# A nanobody against the RQC P-site tRNA stabilizing factor

The RQC P-site tRNA stabilizing factor is a small bacterial protein involved in ribosome-associated quality control. The site considered here spans a loop rich in basic residues, parts of the neighbouring helices and strands, and the chain's C-terminal end.

Target sequence: MRLDKYLKVSRLIKRRTVANEACDAGRVMINGRPAKASADIKPGDSITISFGNREVKVEVLSVQETVRKEEAKEMFRYL

Starting nanobody: QVQLQESGGGLVQAGGSLRLTCALSERLSINTSYGWFRQPPGKEREFVASLFSRIGLIHYTDSVKGRFTISRDNAENTLYLQMNSLKTEDTAVYYCAAGDAVYATRPEDFDYWGQGTQVTVSS

Computed backbone of the complex, before any changes:
Amino acid sequence: MRLDKYLKVSRLIKRRTVANEACDAGRVMINGRPAKASADIKPGDSITISFGNREVKVEVLSVQETVRKEEAKEMFRYL
Amino acid sequence: QVQLQESGGGLVQAGGSLRLTCALSERLSINTSYGWFRQPPGKEREFVASLFSRIGLIHYTDSVKGRFTISRDNAENTLYLQMNSLKTEDTAVYYCAAGDAVYATRPEDFDYWGQGTQVTVSS
């Protein structure tokens, strides 16, 4: 699944255009490396999202094309 | 389902201050975004401020930066908006909101909404 789509579907960043812009700005990393919005995400990957001097880190638990709001919380865990 | 209730609105002179309160009916996880929105007369609902609890991430719309402060009291399960140096342009119905998106600045980023409280700033 594309990284920008994963961020939207998991509800970490609900708007895909915002997720895409964050990736293009180098604010999103997969496994410690900056990632493009088109990068492929898989279970076991670590995602870090930077907001200035603050960051959110999650582990990918599952990837699904369509999920309900309640199921989105189960797609990842906060690190 | 969590319920949100705003209070603290009212009539205030320009240059004055007002503190809005949003009471939540149950505790939400640390991974919650809280927001304030407002609807000026005859206009669409617009973003004011947001707070993502886990990392203390705060955003403000440009027109309120330096004048408004979003904060949360975990012990009382309450969200606040401190509004200083009020202007007539701040006149609106103010809504509090909650959801689980990390970067949350639009109405669709929030799942739960309060009923609104009127703020009127007179010149």

Residues are numbered sequentially along each chain, not by an antibody scheme. Nothing here was measured: the structures and all changes in binding are computed predictions. Each round is compared with the working design, the best so far.

## CDR3 and CDR2 at the lysines and Tyr78

Round 1 puts phenylalanine in place of the binder's Glu108, a CDR3 residue whose backbone hydrogen-bonds to target Lys14. The modelled interaction gets stronger, and Phe108 enters the working design. The backbone bond survives, and the ring now packs against Lys14. A lysine's long hydrocarbon stem probably offers the ring a useful nonpolar surface.

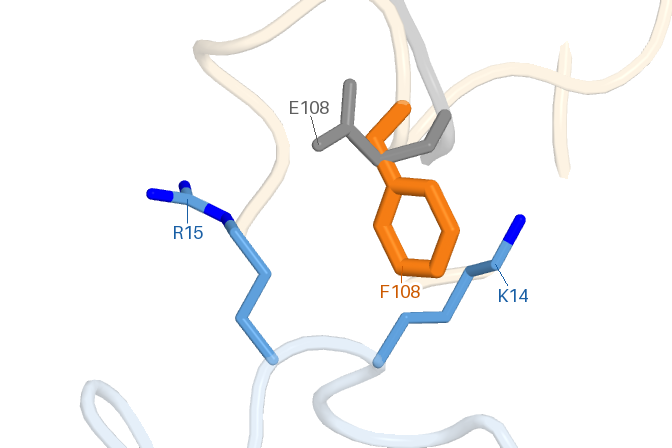
Phenylalanine in place of Glu108 beside target Lys14 and Arg15, with the old side chain gray, the new one orange and the target's residues blue. The close-ups each come from a single predicted structure, whose polar contacts are dashed; a bond that most other predictions lack is treated as absent in the text.

Round 2 tries tyrosine in place of Phe52, which rests in CDR2 against target Val56 and Tyr78. The variant is predicted to bind far worse and is dropped. The model cannot place it reliably. The only addition is a hydroxyl, suggesting that this nonpolar contact has little room for a polar group.

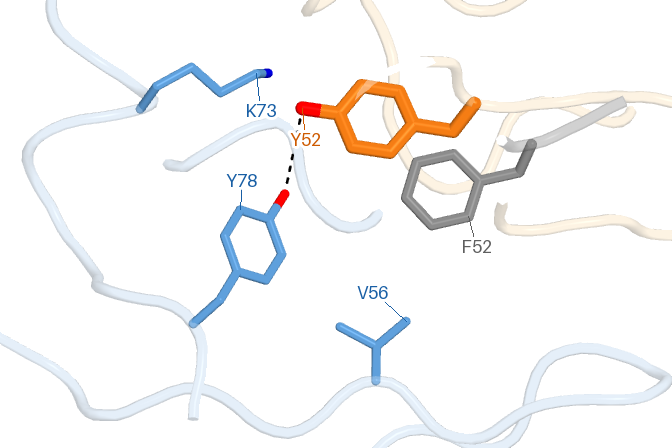
Tyrosine in place of Phe52, with target Val56, Lys73 and Tyr78.

Round 3 has serine in place of Asp100, a CDR3 residue lying against target Lys73. This is predicted to strengthen binding, and it is kept. Serine only grazes target Arg11, Lys73 and Tyr78, and the binder's Asp111 loses a salt bridge to target Lys69. The contacts do not explain the gain.

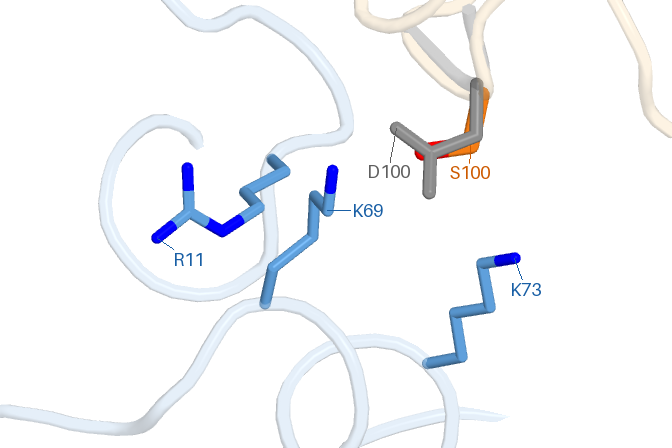
Serine in place of Asp100, with target Arg11, Lys69 and Lys73.

Round 4 places phenylalanine at the binder's Ala101, whose methyl group sits against target Lys14. By the model, the variant is much less likely to bind, so alanine stays. No dependable pose emerges, perhaps because the space is too tight for a ring.

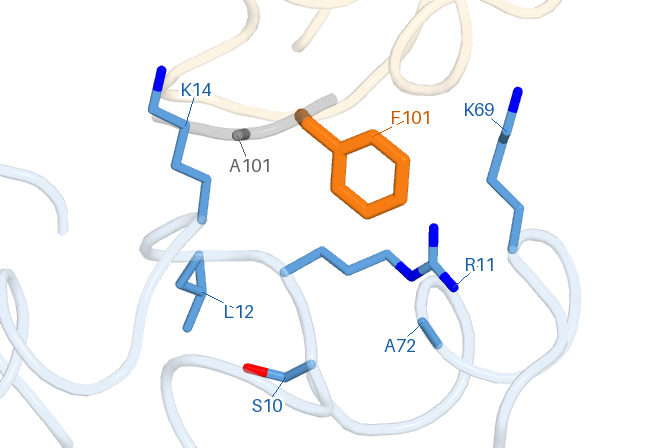
Phenylalanine in place of Ala101, with target Ser10, Arg11, Leu12, Lys14, Lys69 and Ala72.

## The target's strands and C-terminus

Round 5 combines valine in place of Ile55 with glycine in place of Tyr103. In CDR2, Ile55 packs on target Glu55 and Val56 and makes a backbone hydrogen bond to target Arg54; in CDR3, Tyr103 covers target Val18 and Phe51. The modelled interaction gets much weaker, and neither change is retained. The pose becomes uncertain. Both substitutions remove nonpolar surface, but their shares of the loss cannot be separated.

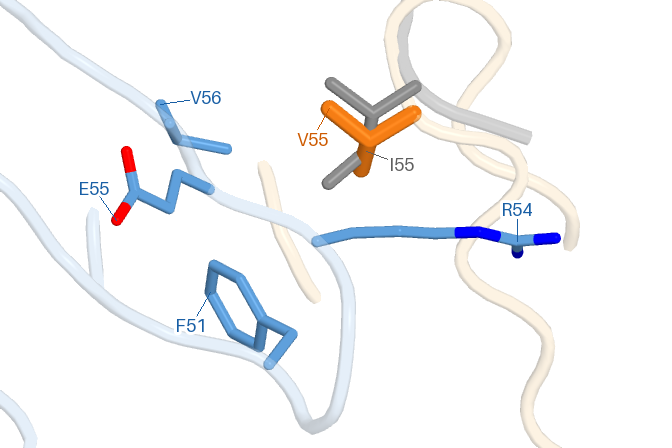
Valine in place of Ile55, with target Phe51, Arg54, Glu55 and Val56.

Round 6 introduces isoleucine in place of the binder's Arg54, which lies along target Tyr78 and hydrogen-bonds to the backbone of target Leu79. The substitution is predicted to weaken binding sharply and is discarded. The model finds no settled arrangement. Isoleucine has neither arginine's reach nor its hydrogen-bond donors, which plausibly secure the end of the target chain.

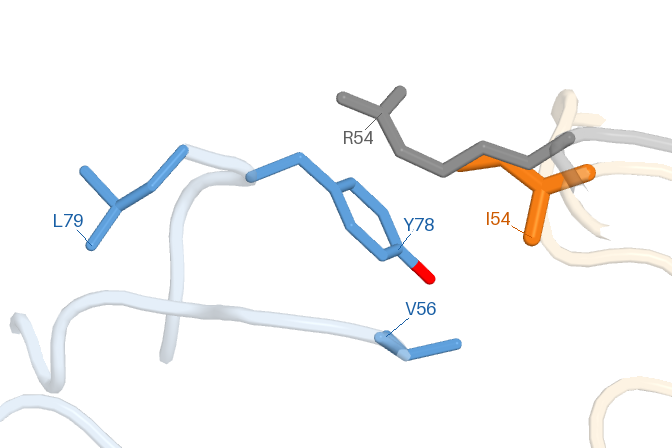
Isoleucine in place of binder Arg54, with target Val56, Tyr78 and Leu79.

## CDR3 around target Arg15

Round 7 puts tryptophan in place of both Tyr103, on target Val18 and Phe51, and Arg106, which presses on target Arg15 despite their like charges. This pair is predicted to bind far worse and is set aside. Trp103 keeps the old partners and reaches target Arg27, Trp106 rests on Arg15, and the binder's Asp111 regains its bridge to target Lys69. However, the binder's Val102 leaves target Val56, and its Phe108 leaves Arg15. The added bulk may displace the loop, though neither ring can be singled out.

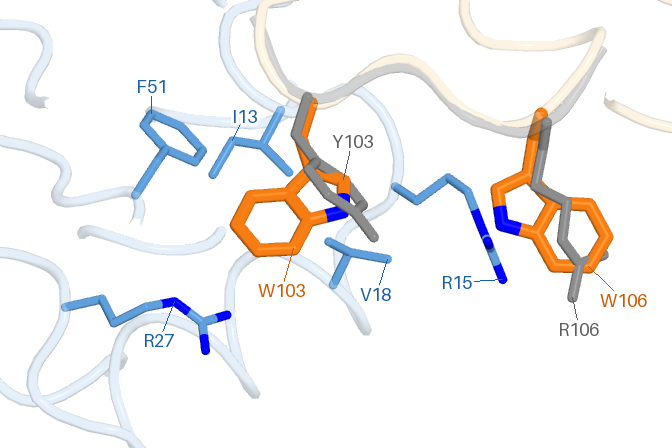
Tryptophans in place of Tyr103 and Arg106, with target Ile13, Arg15, Val18, Arg27 and Phe51.

Round 8 tests serine in place of the binder's Thr105, a hydrogen-bond partner of target Arg15. The modelled interaction gets weaker, so threonine remains. Serine keeps the bond, but the packing shifts: binder Ile55 meets target Phe51 and binder Tyr103 meets target Ile13, while binder Val102 loses target Val56. Threonine's methyl group may help hold the loop's shape.

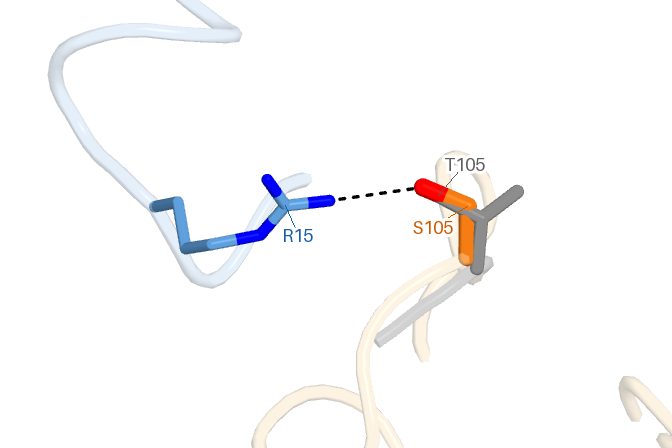
Serine in place of Thr105, with target Arg15.

Round 9 pairs glutamine in place of Gly56, a CDR2 residue that only brushes target Arg54, with alanine in place of Arg106, beside target Arg15. The model makes this variant more likely to bind, and both changes are carried forward. Gln56 makes equally faint contact, while Ala106 still packs on Arg15. Relief of charge repulsion without added bulk is a plausible reason, although neither substitution is isolated.

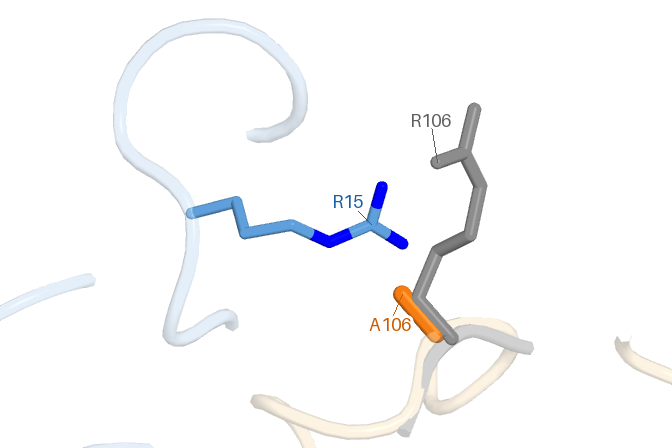
Alanine in place of Arg106, with target Arg15.

Round 10 sets tyrosine in place of the binder's Asp109, which forms a salt bridge with target Arg15. Predicted binding is far worse, and aspartate is retained. The complex has no reliable pose. A bulky, neutral ring cannot pair with the arginine's charge, which probably accounts for the loss.

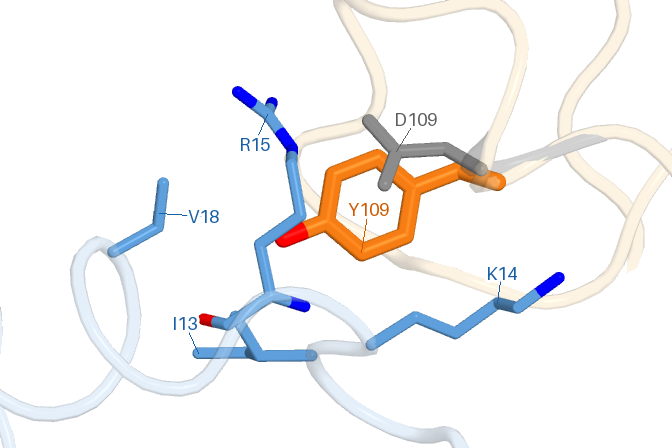
Tyrosine in place of Asp109, laid onto the earlier design's pose, with target Ile13, Lys14, Arg15 and Val18.

Round 11 has glycine in place of the binder's Ala106, which packs on target Arg15. The modelled interaction becomes much weaker, and alanine stays. Glycine hardly reaches Arg15, and the binder's Phe108 stops packing on both target Lys14 and Arg15. Losing the methyl group and freeing the backbone may loosen this whole stretch.

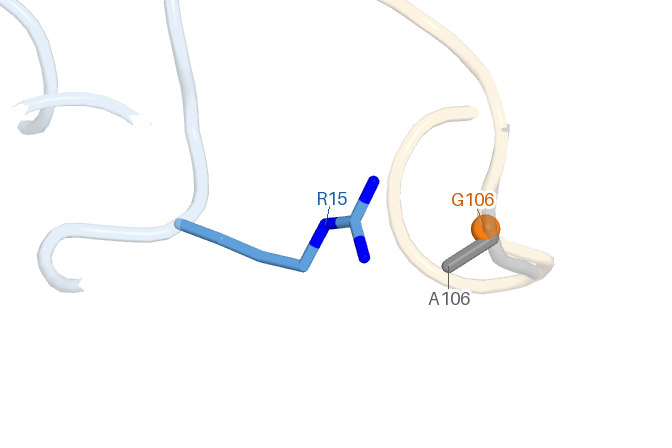
Glycine in place of Ala106, with target Arg15.

## The aromatic patches and their margins

Round 12 moves to CDR1, with tryptophan in place of Asn31, which lies against target Tyr78. The variant is far less likely to bind, by the model, and is not kept. Its placement is uncertain. The binder's Phe52 and Arg54 also gather at Tyr78, so an indole may crowd them.

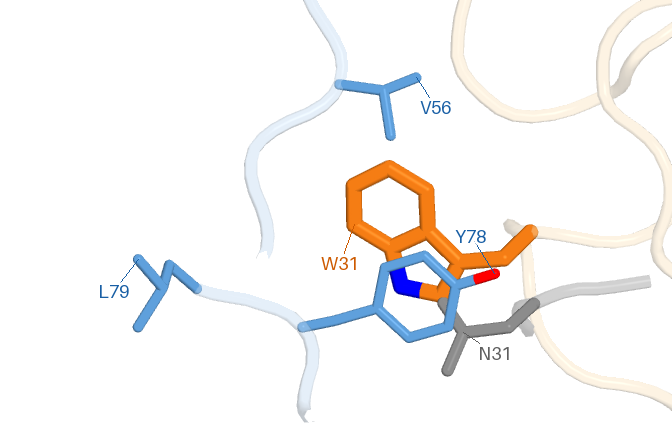
Tryptophan in place of Asn31, with target Val56, Tyr78 and Leu79.

Round 13 puts aspartate in place of Leu57, the CDR2 residue on target Phe51, and leucine in place of Asp109, the salt-bridge partner of target Arg15. Together they are predicted to weaken binding greatly, and both are dropped. No convincing pose is found. One brings charge to a nonpolar contact and the other removes an ion pair; either could be responsible.

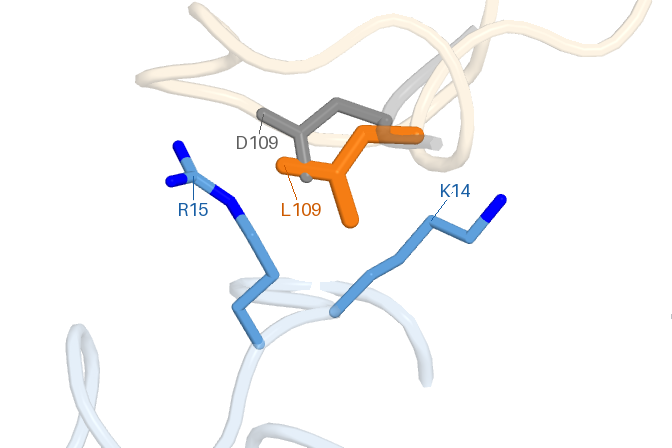
Leucine in place of Asp109, laid onto the earlier design's pose, with target Lys14 and Arg15.

Round 14 tries tyrosine in place of the binder's Ser100, which skims target Arg11, Lys73 and Tyr78. The modelled interaction is essentially unchanged, and the working design keeps serine. Tyrosine packs on Lys73 to no evident benefit. Since such different neutral residues fare alike, the earlier gain here may have come from removing aspartate.

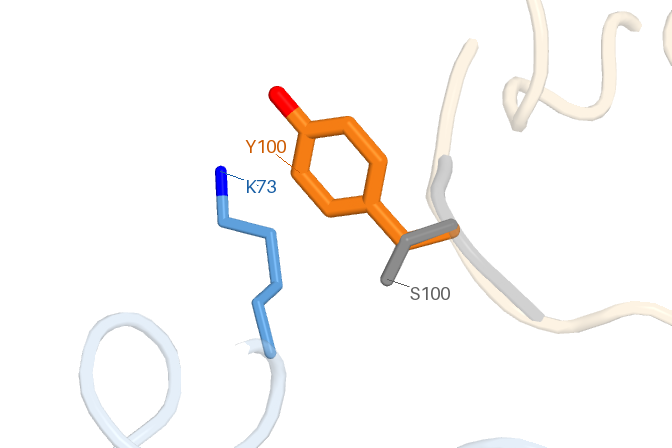
Tyrosine in place of Ser100, with target Lys73.

Round 15 has leucine in place of the binder's Tyr103, over target Val18 and Phe51. This variant is predicted to bind worse, so tyrosine stays. Leucine keeps those partners and adds target Ile13. Binder Ile55 gains target Phe51, and binder Gln56 gains a backbone hydrogen bond to target Arg54, but binder Val102 loses target Val56. Tyrosine's size and flat shape may seat the loop better.

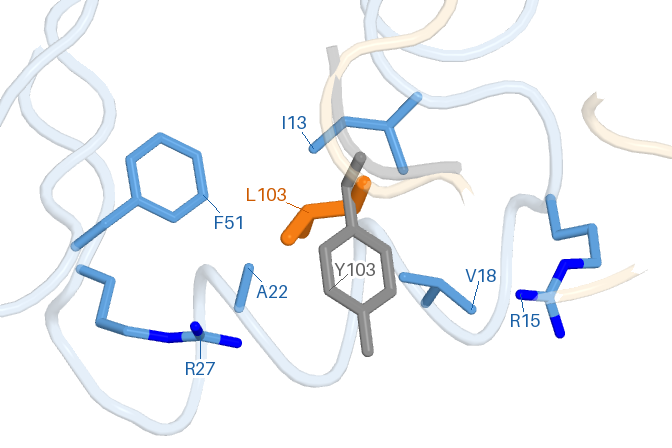
Leucine in place of Tyr103, with target Ile13, Arg15, Val18, Ala22, Arg27 and Phe51.

## The nonpolar centre and the lysine edge

Round 16 introduces aspartate in place of the binder's Val102, which packs on target Phe51 and Val56 and shares a backbone-to-backbone hydrogen bond with target Leu12. The modelled interaction gets far weaker, and valine is kept. The model no longer settles on a pose, probably because burying a carboxylate among nonpolar side chains is costly.

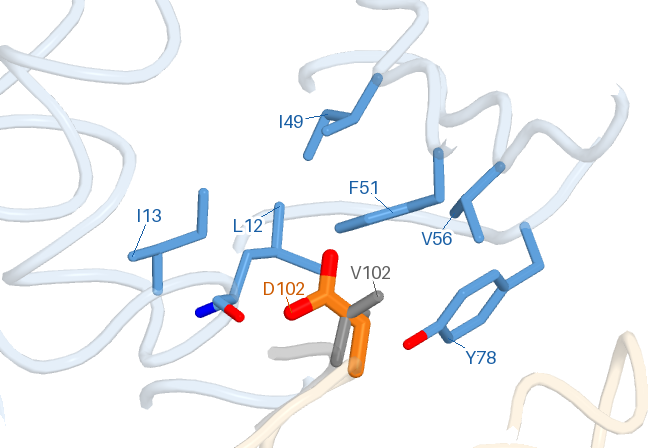
Aspartate in place of Val102, laid onto the earlier design's pose, with target Leu12, Ile13, Ile49, Phe51, Val56 and Tyr78.

Round 17 combines histidine in place of Phe52, on target Val56 and Tyr78, with methionine in place of Leu57, on target Phe51. The pair is predicted to bind much worse and is discarded. Met57 holds its contact, but His52 only grazes Val56, and binder Arg54 loses its bond to target Leu79. Binder Tyr103 gains packing on target Ile13 and Ile49 and a hydrogen bond to the backbone of target Ser50. A more polar ring at position 52 is a likely culprit, as with tyrosine, but methionine may contribute.

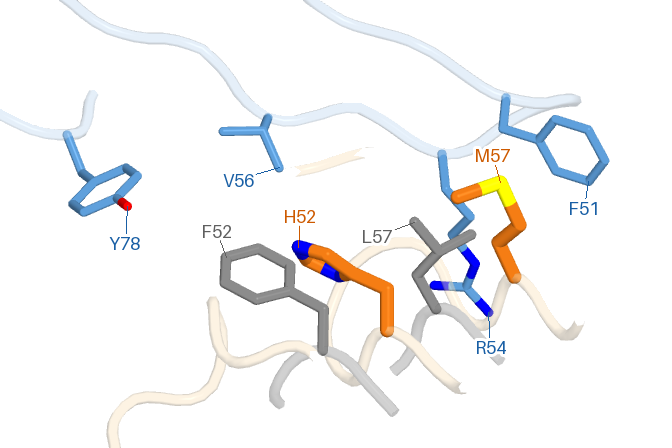
Methionine in place of Leu57 and histidine in place of Phe52, with target Phe51, Arg54, Val56 and Tyr78.

Round 18 puts serine in place of both Asp111 and Tyr112 in CDR3. Asp111 forms a salt bridge with target Lys14 and packs on target Lys69, which Tyr112 scarcely touches. By the model, binding becomes much less likely, and the working design stands. Ser111 still meets Lys69 but loses the bridge, and Ser112 has no lasting contact. Binder Ile55 gains target Phe51, while binder Phe52, Arg54 and Ala101 lose their respective holds on target Val56, Leu79 and Lys14. The missing charge may explain this, though Tyr112 could also support the loop.

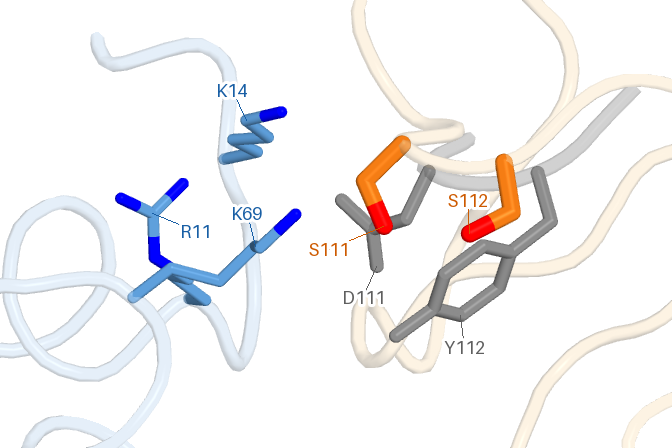
Serines in place of Asp111 and Tyr112, with target Arg11, Lys14 and Lys69.

## The interface as a whole

The best design is the one from round 9, carrying Gln56, Ser100, Ala106 and Phe108. It is predicted to bind far better than the starting nanobody, and its modelled interface is confident.

Final nanobody: QVQLQESGGGLVQAGGSLRLTCALSERLSINTSYGWFRQPPGKEREFVASLFSRIQLIHYTDSVKGRFTISRDNAENTLYLQMNSLKTEDTAVYYCAAGSAVYATAPFDFDYWGQGTQVTVSS

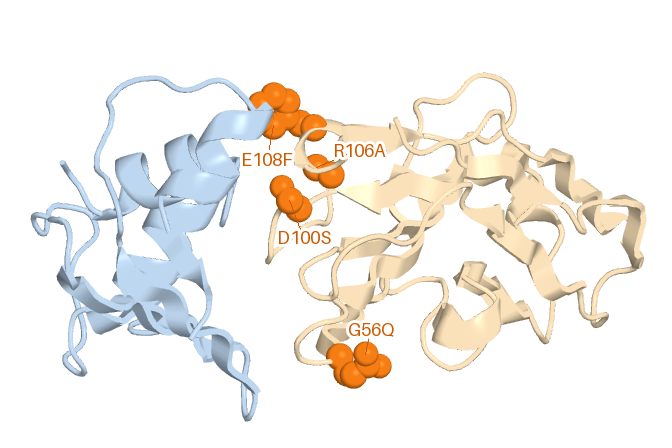
The final complex, with the target pale blue, the binder pale orange and the side chains that differ from the start as orange spheres.

The predictions favor a binder that meets target Lys14 and Arg15 with both charge and packing: aspartates at 109 and 111 for salt bridges, threonine at 105 for a hydrogen bond, phenylalanine at 108, and small alanines at 101 and 106. Over target Val18, Phe51, Val56 and Tyr78, they favor closely fitted, largely nonpolar side chains in the binder's Phe52, Val102 and Tyr103. Ile55 and Leu57 complete that surface, though they were changed only in pairs. Binder Arg54 appears to secure the target's C-terminus, while position 100 accepts small or large neutral residues.

The predictions argue against polar rings at binder position 52, charge at 102, large rings at 31 or 101, glycine at 106 and loss of the acidic partners. Fit seems to matter more than added contacts, since several variants reach new target residues and are still predicted to bind worse.